A minibinder against the S23 ribosomal protein of Teredinibacter turnerae

The surface that the binder covers on the S23 ribosomal protein of Teredinibacter turnerae is largely helical. It combines aromatic and small nonpolar side chains with lysines, an arginine and several glutamates. Every structure and every effect on binding described here is predicted by computation, and none is measured.

Target sequence: MKFKKLDVWKESARLCVEVYKNLGTLRDYGFRDQITRSALSIPSNIAEGEERESLKDSIRFLNIAKGSTAELITQIYIGIEIGYVEQALGKDLLNKATTISHQLGALIRARKKRNTNQS

Starting binder, 93 residues: MLRELVREAKELMREVLRGFRFRRDRSVEREFEEIMKDPRIREFLREHPEYADGFIVVLHLAVILQKFFGDFDDQDDFIEEELAYLFERARRR

Structure prediction before any mutation:
């Protein structure tokens, strides 16, 4: 289970690209703008933590990214329900977002473990 | 062909990002807004309106990658792959 922050960043960037590709032409500009903003927030916050030298700040930004992932998941569910997101596409996007959420959780837990179990 | 356009787009991003002076006190959004003012970027968007949205999305990600990881050159294949992915879909319209 060797995934690095850059690997998770690249996966979240691809998810962002997929959201733009499939939902960027929605006529409901409010929904479109909200869901694309949420999707871009994930790689943005992962990257922000890389700039920080503090382990505490890195964990903080990873948590923000995880929150953005949860927001995106909610928006995909709503999009499916109101007919903006086709069900097969929605399932694919949800699977990818959920995987990213798990990866972020694992990165956060590993960093907290190092911080509390200092040898 | 579309592969040549993808390579052109990627090389344009490389040129612009290489010459751009990133600031630590500036947000990604502000950096992106300044980069979007580059006349070479604006010319590309004018010449290829059907690919503009895809270009802009990937440029945003490229700005993040370069600003925080300093890694555009090492992730060249990734950037090209994402450009191709979005340009191919735009062409089908």
């Amino acid at each position: 289970m060797k995934f690095k922050k850059l690997d998770v960043w690249k996966e979240s960037a691809r998810l962002c690209v997929e959201v733009y590709k499939n939902l960027g032409t929605l006529r409901d500009y409010g929904f479109r703008d909200q869901i694309t903003r949420s999707a871009l927030s994930i790689p943005s916050n992962i990257a922000e933590g890389e700039e920080r030298e503090s382990l505490k700040d890195s964990i903080r930004f990873l948590n923000i990214a995880k929150g953005s992932t949860a927001e995106l998941i909610t928006q995909i569910y709503i999009g499916i329900e109101i007919g903006y997101v086709e069900q097969a596409l929605g399932k694919d996007l949800l699977n990818k977002a959920t995987t990213i959420s798990h990866q972020l959780g694992a990165l956060i837990r590993a960093r907290k473990k190092r911080n509390t179990n200092q040898s | 062909m579309l592969r040549e356009l993808v390579r052109e787009a990627k090389e344009l991003m490389r040129e612009v990002l290489r010459g751009f002076r990133f600031r630590r006190d500036r947000s990604v959004e502000r950096e992106f807004e300044e980069i979007m003012k580059d006349p070479r970027i604006r010319e590309f968007l004018r010449e290829h309106p059907e690919y503009a949205d895809g270009f802009i999305v990937v440029l945003h990600l490229a700005v993040i990658l370069q600003k925080f990881f300093g890694d555009f050159d090492d992730q060249d294949d990734f950037i090209e792959e994402e450009l191709a992915y979005l340009f191919e879909r735009a062409r089908r319209r």

The binder initially meets this surface with helix 4, which contributes mostly hydrophobic side chains, and helix 5, which mixes hydrophobic and polar ones. Each variant is made from, and compared with, the best design so far, called the reference.

(1) The first variant combines H60R and R89L. Binder H60, in helix 4, rests against target L40, while binder R89, in helix 5, touches the like-charged target K21. The variant is inferior by the score, and the starting design remains the reference. No reliable placement of the binder emerges, so contacts offer no explanation, and the effects of the two mutations cannot be separated.

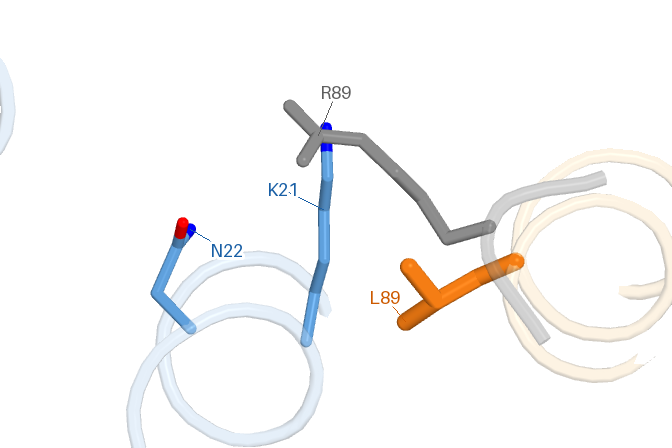
The R89L site near target K21 and N22, with the old side chain in gray, the new one in orange and target residues in blue. Dashes in these pictures mark polar contacts in a single prediction; only those that persist from model to model count as bonds in the text.

(2) E82Q replaces a helix 5 glutamate, salt-bridged to target R14, with its neutral amide. By the score this variant is far superior, and it becomes the reference. Binder Q82 lies against target V17; elsewhere, binder R24 gains a salt bridge to target E51 and binder L61 reaches target P43. An amide is easier to bury beside a valine than a carboxylate is, which may let the binder settle more favorably.

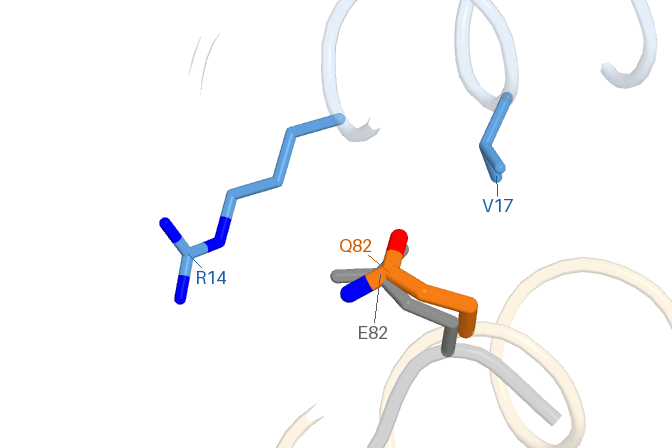
E82Q with target R14 and V17.

(3) Y85F removes the hydroxyl from a helix 5 tyrosine that contacts target V17, E18 and K21. The score is essentially unchanged, and the tyrosine stays. Phenylalanine keeps the same neighbors and makes a backbone hydrogen bond with target K21, suggesting that the hydroxyl contributes little.

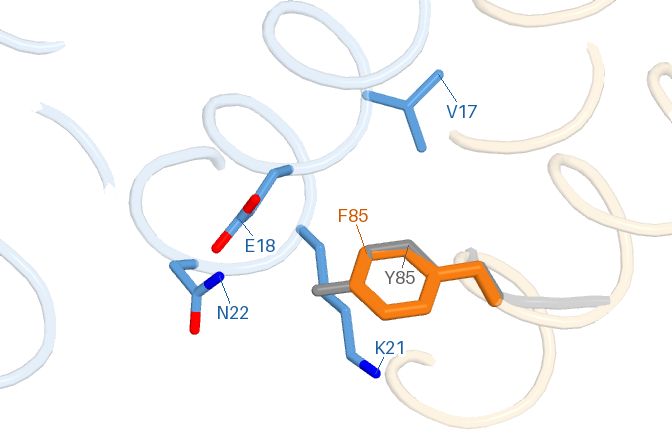
Y85F beside target V17, E18, K21 and N22.

(4) L61F enlarges a helix 4 leucine seated among target W9, A13 and P43. The result is far inferior by the score and is discarded. The ring keeps target W9 and A13 but exchanges P43 for C16 and V17, while binder H60, I64 and F68 lose their respective contacts with target L40, S44 and E48. The extra bulk probably displaces helix 4.

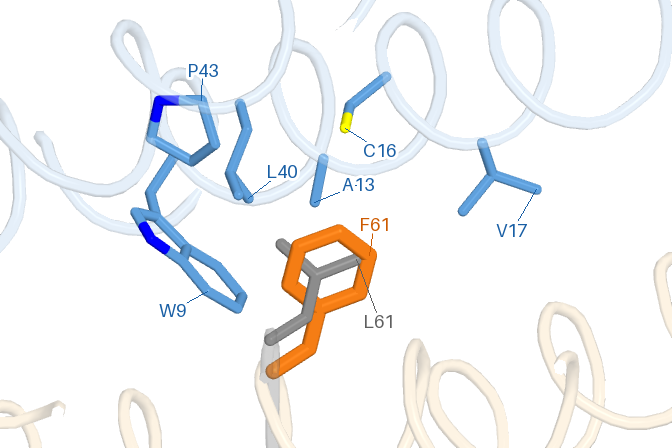
L61F among target W9, A13, C16, V17, L40 and P43.

(5) F68D and E81D are introduced together. Binder F68, in helix 4, lies across target A47, E48 and E51, and binder E81, in helix 5, pairs with target R14. This combination proves far inferior by the score, leaving the reference in place. The complex cannot be modelled with confidence. Repulsion between the aspartate at binder position 68 and the target glutamates is plausible, although this variant does not isolate it.

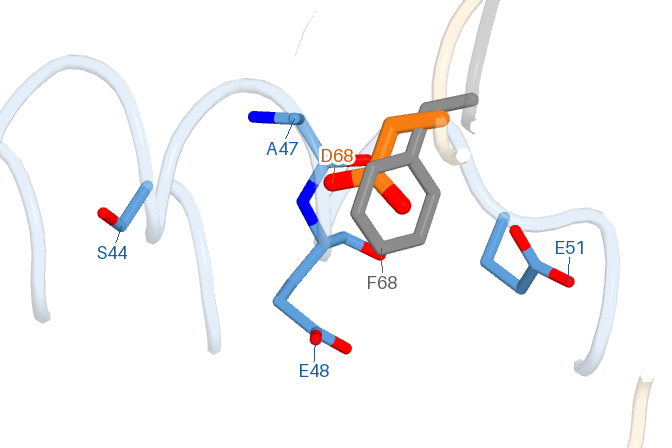
F68D, laid onto the earlier design's pose, with target S44, A47, E48 and E51.

(6) Q75D places an acid where a helix 5 glutamine touches and hydrogen-bonds to target K10. The variant is inferior by the score and is not kept. Aspartate does form a salt bridge with target K10, but binder R24 loses its bridge to target E51, and binder L61 parts from target P43. The shorter side chain may reach the lysine only at the expense of the fit elsewhere.

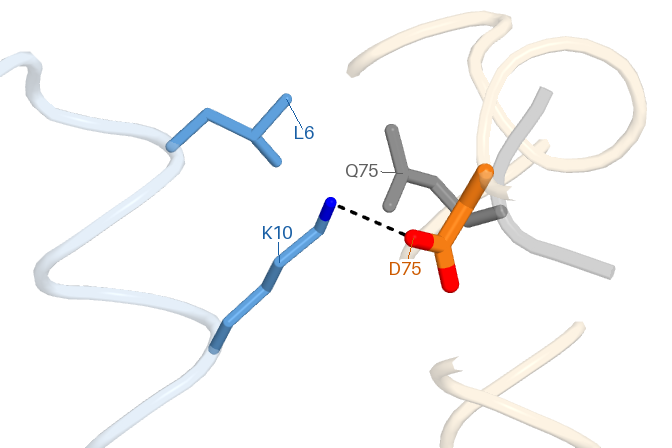
Q75D near target L6 and K10.

(7) H60W puts a larger ring in place of the binder histidine that leans on target L40. By the score, tryptophan is inferior, so histidine is retained. The indole touches the same leucine and finds no further partner; the contacts do not otherwise account for the decline.

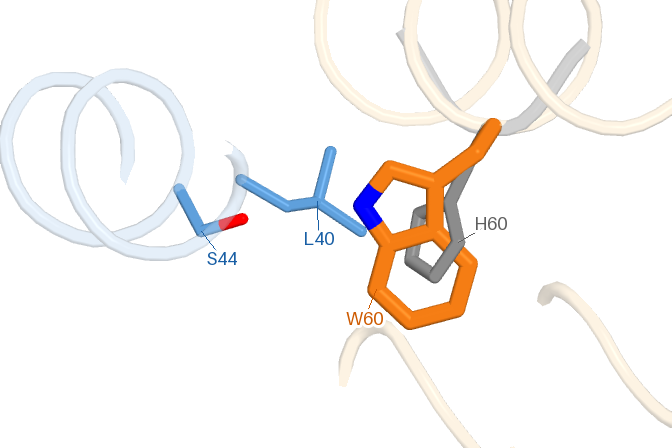
H60W with target L40 and S44.

(8) E81L substitutes a nonpolar side chain for the binder glutamate that bridges to target R14. The variant is far inferior by the score and is set aside. Its predicted placement is too uncertain to read contacts from. One inference is that a hydrophobic group is a poor replacement for an acid beside the charged arginine.

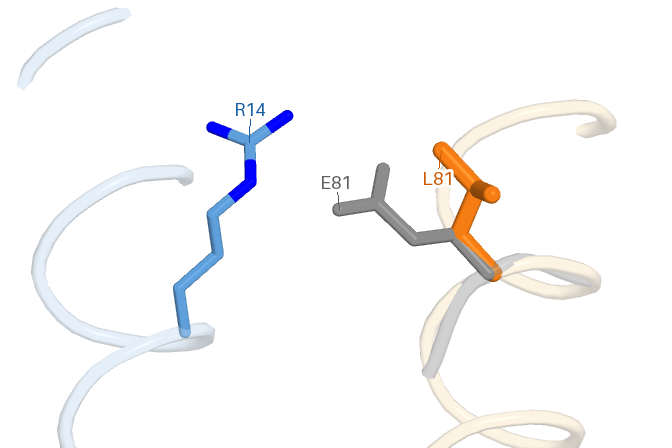
E81L, laid onto the earlier design's pose, beside target R14.

(9) E81D, now alone, shortens the same partner of target R14 while preserving its charge. It is about level with the reference by the score, and glutamate stays. Aspartate makes no persistent target contact, so an acidic or polar character may matter more here than the salt bridge itself. The result also points to F68D as the likelier source of the loss in variant 5.

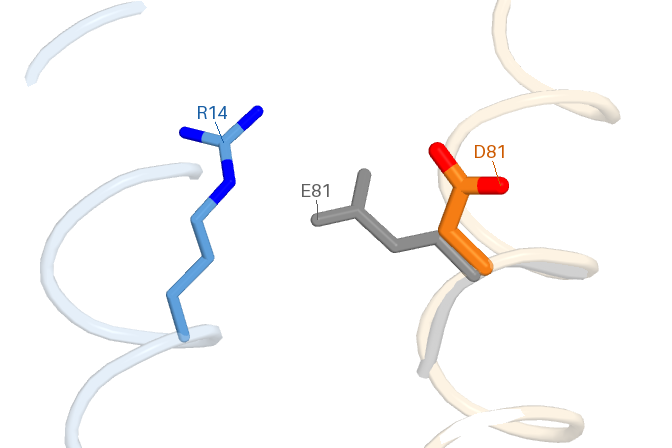
E81D with target R14.

(10) Q75S and L86W both alter helix 5, where binder Q75 hydrogen-bonds to target K10 and binder L86 contacts target V17 and K21. Together they are far inferior by the score, and neither is carried forward. The model yields no dependable arrangement of the two chains. Serine may fall short of its partner, or tryptophan may crowd the interface, but the cause is unresolved.

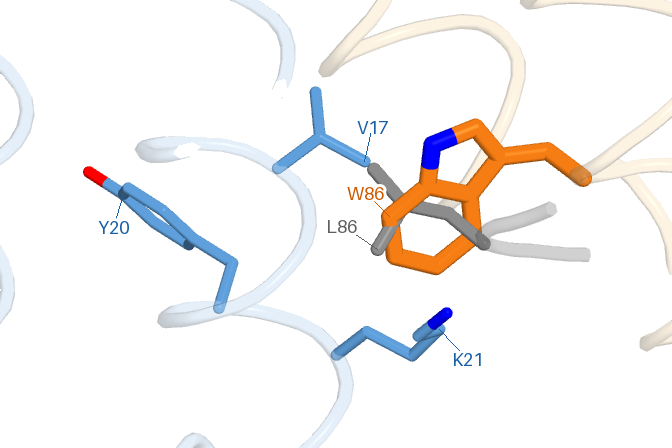
L86W beside target V17, Y20 and K21.

(11) E81W brings a bulky aromatic group to the binder position that pairs with target R14. By the score it is far inferior, and the reference stands. No trustworthy complex is obtained. As with leucine, the likely difficulty is the exchange of an acid for a hydrophobic group in a charged setting.

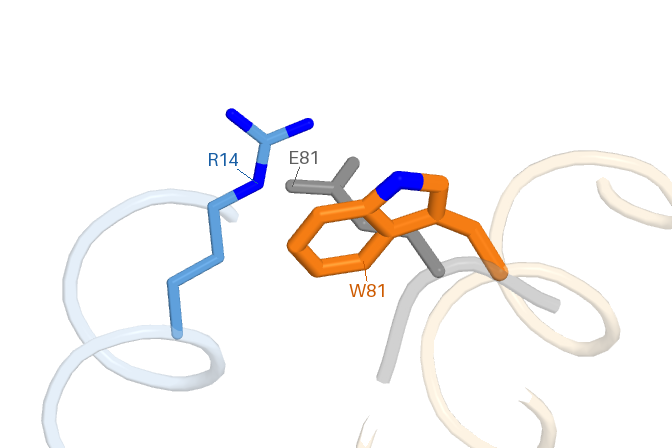
E81W near target R14.

(12) D53Q neutralizes a binder aspartate in helix 4 that has no lasting contact with the target. This variant is superior by the score and becomes the reference, now carrying E82Q and D53Q. Glutamine has no lasting contact either, so the contacts do not explain the gain. Its greater preference for helices, or the removal of a negative charge, may contribute.

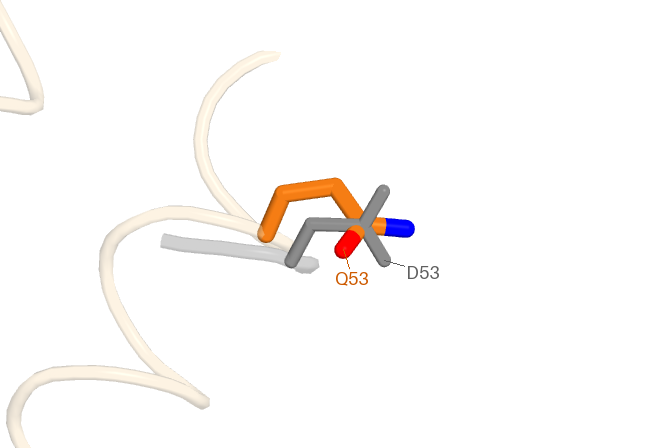
D53Q, with no target residue close enough to be drawn.

(13) R93A trims the binder's C-terminal arginine, a loop residue without a stable target partner. The variant is inferior by the score, and arginine is kept. Alanine likewise has no stable partner, and a backbone hydrogen bond between binder Y85 and target K21 disappears. The effect seems indirect, perhaps acting through overall charge or the end of helix 5.

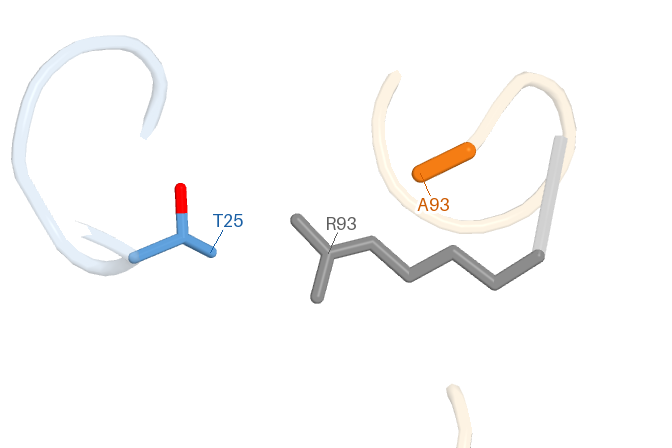
R93A near target T25.

(14) L65Y introduces a phenol ring where a helix 4 leucine sits against target W9. The outcome is far inferior by the score, and leucine remains. Tyrosine touches both L6 and W9 of the target, and binder Q53 now meets target Y20 and G24, hydrogen-bonding to the glycine backbone. However, binder Q75 loses its packing against target K10, and binder Y85 its backbone hydrogen bond with target K21. The larger residue probably shifts the binder, so that the added contacts accompany a poorer fit.

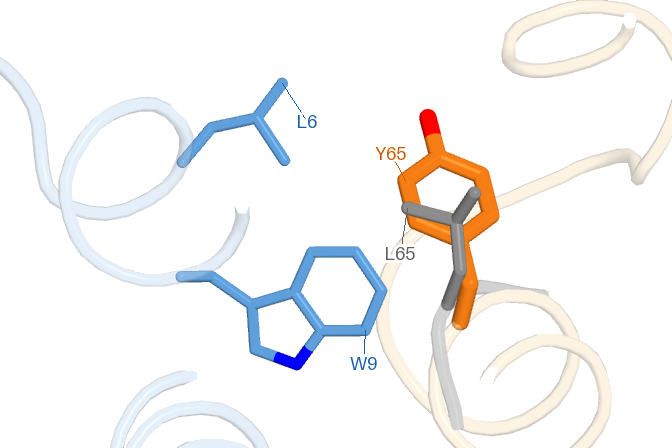
L65Y with target L6 and W9.

(15) F69Y adds a hydroxyl to the helix 4 phenylalanine surrounded by target L6, W9, A47 and E50. It is inferior by the score and is not adopted. The ring keeps all these neighbors, and binder Q53 gains a hydrogen bond to the backbone of target G24. The contacts reveal no clear cause, although partly burying a hydroxyl without a partner could be costly.

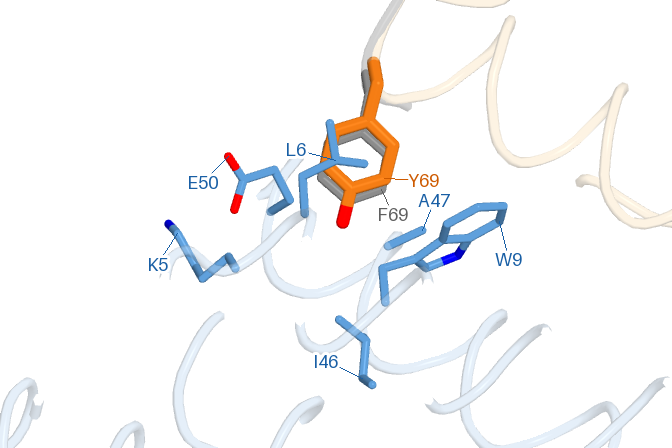
F69Y among target K5, L6, W9, I46, A47 and E50.

(16) F68K is paired with R89A. Binder F68 covers target A47, E48 and E51, while binder R89 holds its positive charge close to target K21. The pair is superior by the score, and both mutations enter the reference. Binder K68 still lies along target A47 and E48 and adds a salt bridge to the latter, while binder A89 touches target K21 without the like charge. Binder R93 reaches target T25, although binder R24 loses its bridge to target E51 and binder Y85 its backbone hydrogen bond with target K21. Better charge matching is a plausible reason at either site, but neither mutation can be credited alone.

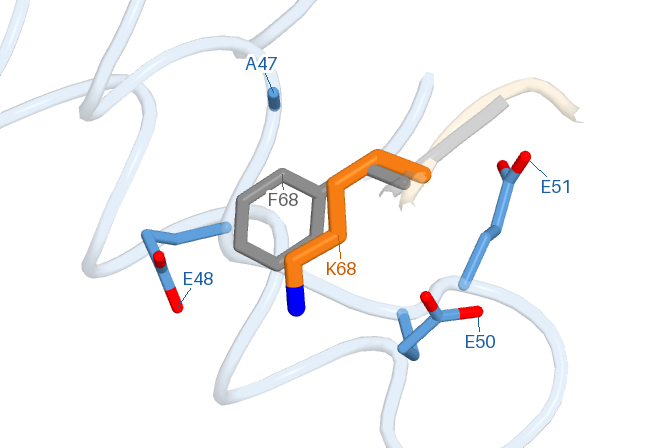
F68K beside target A47, E48, E50 and E51.

(17) Y85E exchanges the binder ring lying over target V17, E18 and K21 for an acid. The score shows no appreciable difference, and the reference is unchanged. Glutamate gives up the packing and forms a salt bridge with target K21, and the two changes appear roughly to cancel.

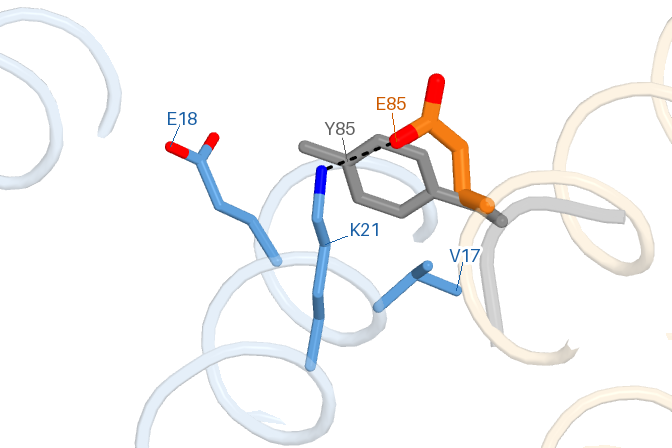
Y85E with target V17, E18 and K21.

The best design overall is variant 16, which carries D53Q, F68K, E82Q and R89A. It is far superior to the starting design by the score, and its interface is predicted with confidence.

Final binder sequence: MLRELVREAKELMREVLRGFRFRRDRSVEREFEEIMKDPRIREFLREHPEYAQGFIVVLHLAVILQKKFGDFDDQDDFIEEQLAYLFEAARRR

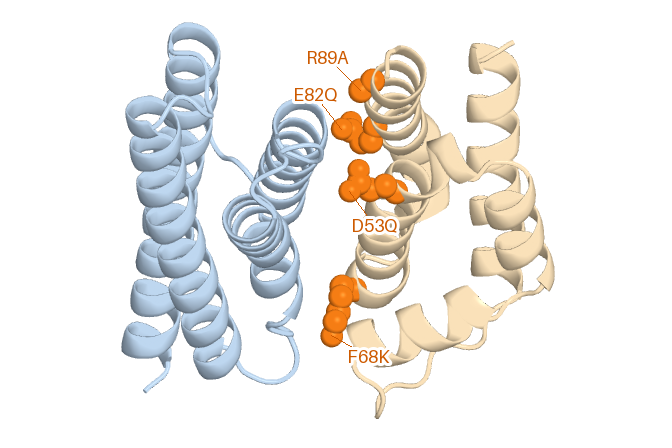
The whole final complex, with the target in pale blue, the binder in pale orange and side chains that differ from the start as orange spheres.

For this target, the predictions favor a hydrophobic center in which binder L61, I64, L65, F69 and F78 gather around target W9. Leucine is preferred to the aromatic replacements tried at binder positions 61 and 65, phenylalanine to tyrosine at 69, and histidine to tryptophan at 60. Binder V57 and L86 extend the packing to target Y20, although neither they nor binder I64 and F78 are varied alone.

Around that center, predicted binding benefits from polarity suited to each site. On the binder, this means neutral glutamine at 82 beside target V17, an acid of either length at 81 near target R14, and glutamine rather than aspartate at 75 opposite target K10. Lysine at binder position 68, facing target E48, and alanine at 89, facing target K21, are favored as a pair. Binder position 85 accepts tyrosine, phenylalanine or glutamate, while binder Q53 and R93 are preferred for reasons the contacts leave open. The predictions argue against added bulk in the center, hydrophobic residues at binder position 81 and probably an acid at 68, and they do not reward a new salt bridge in every setting.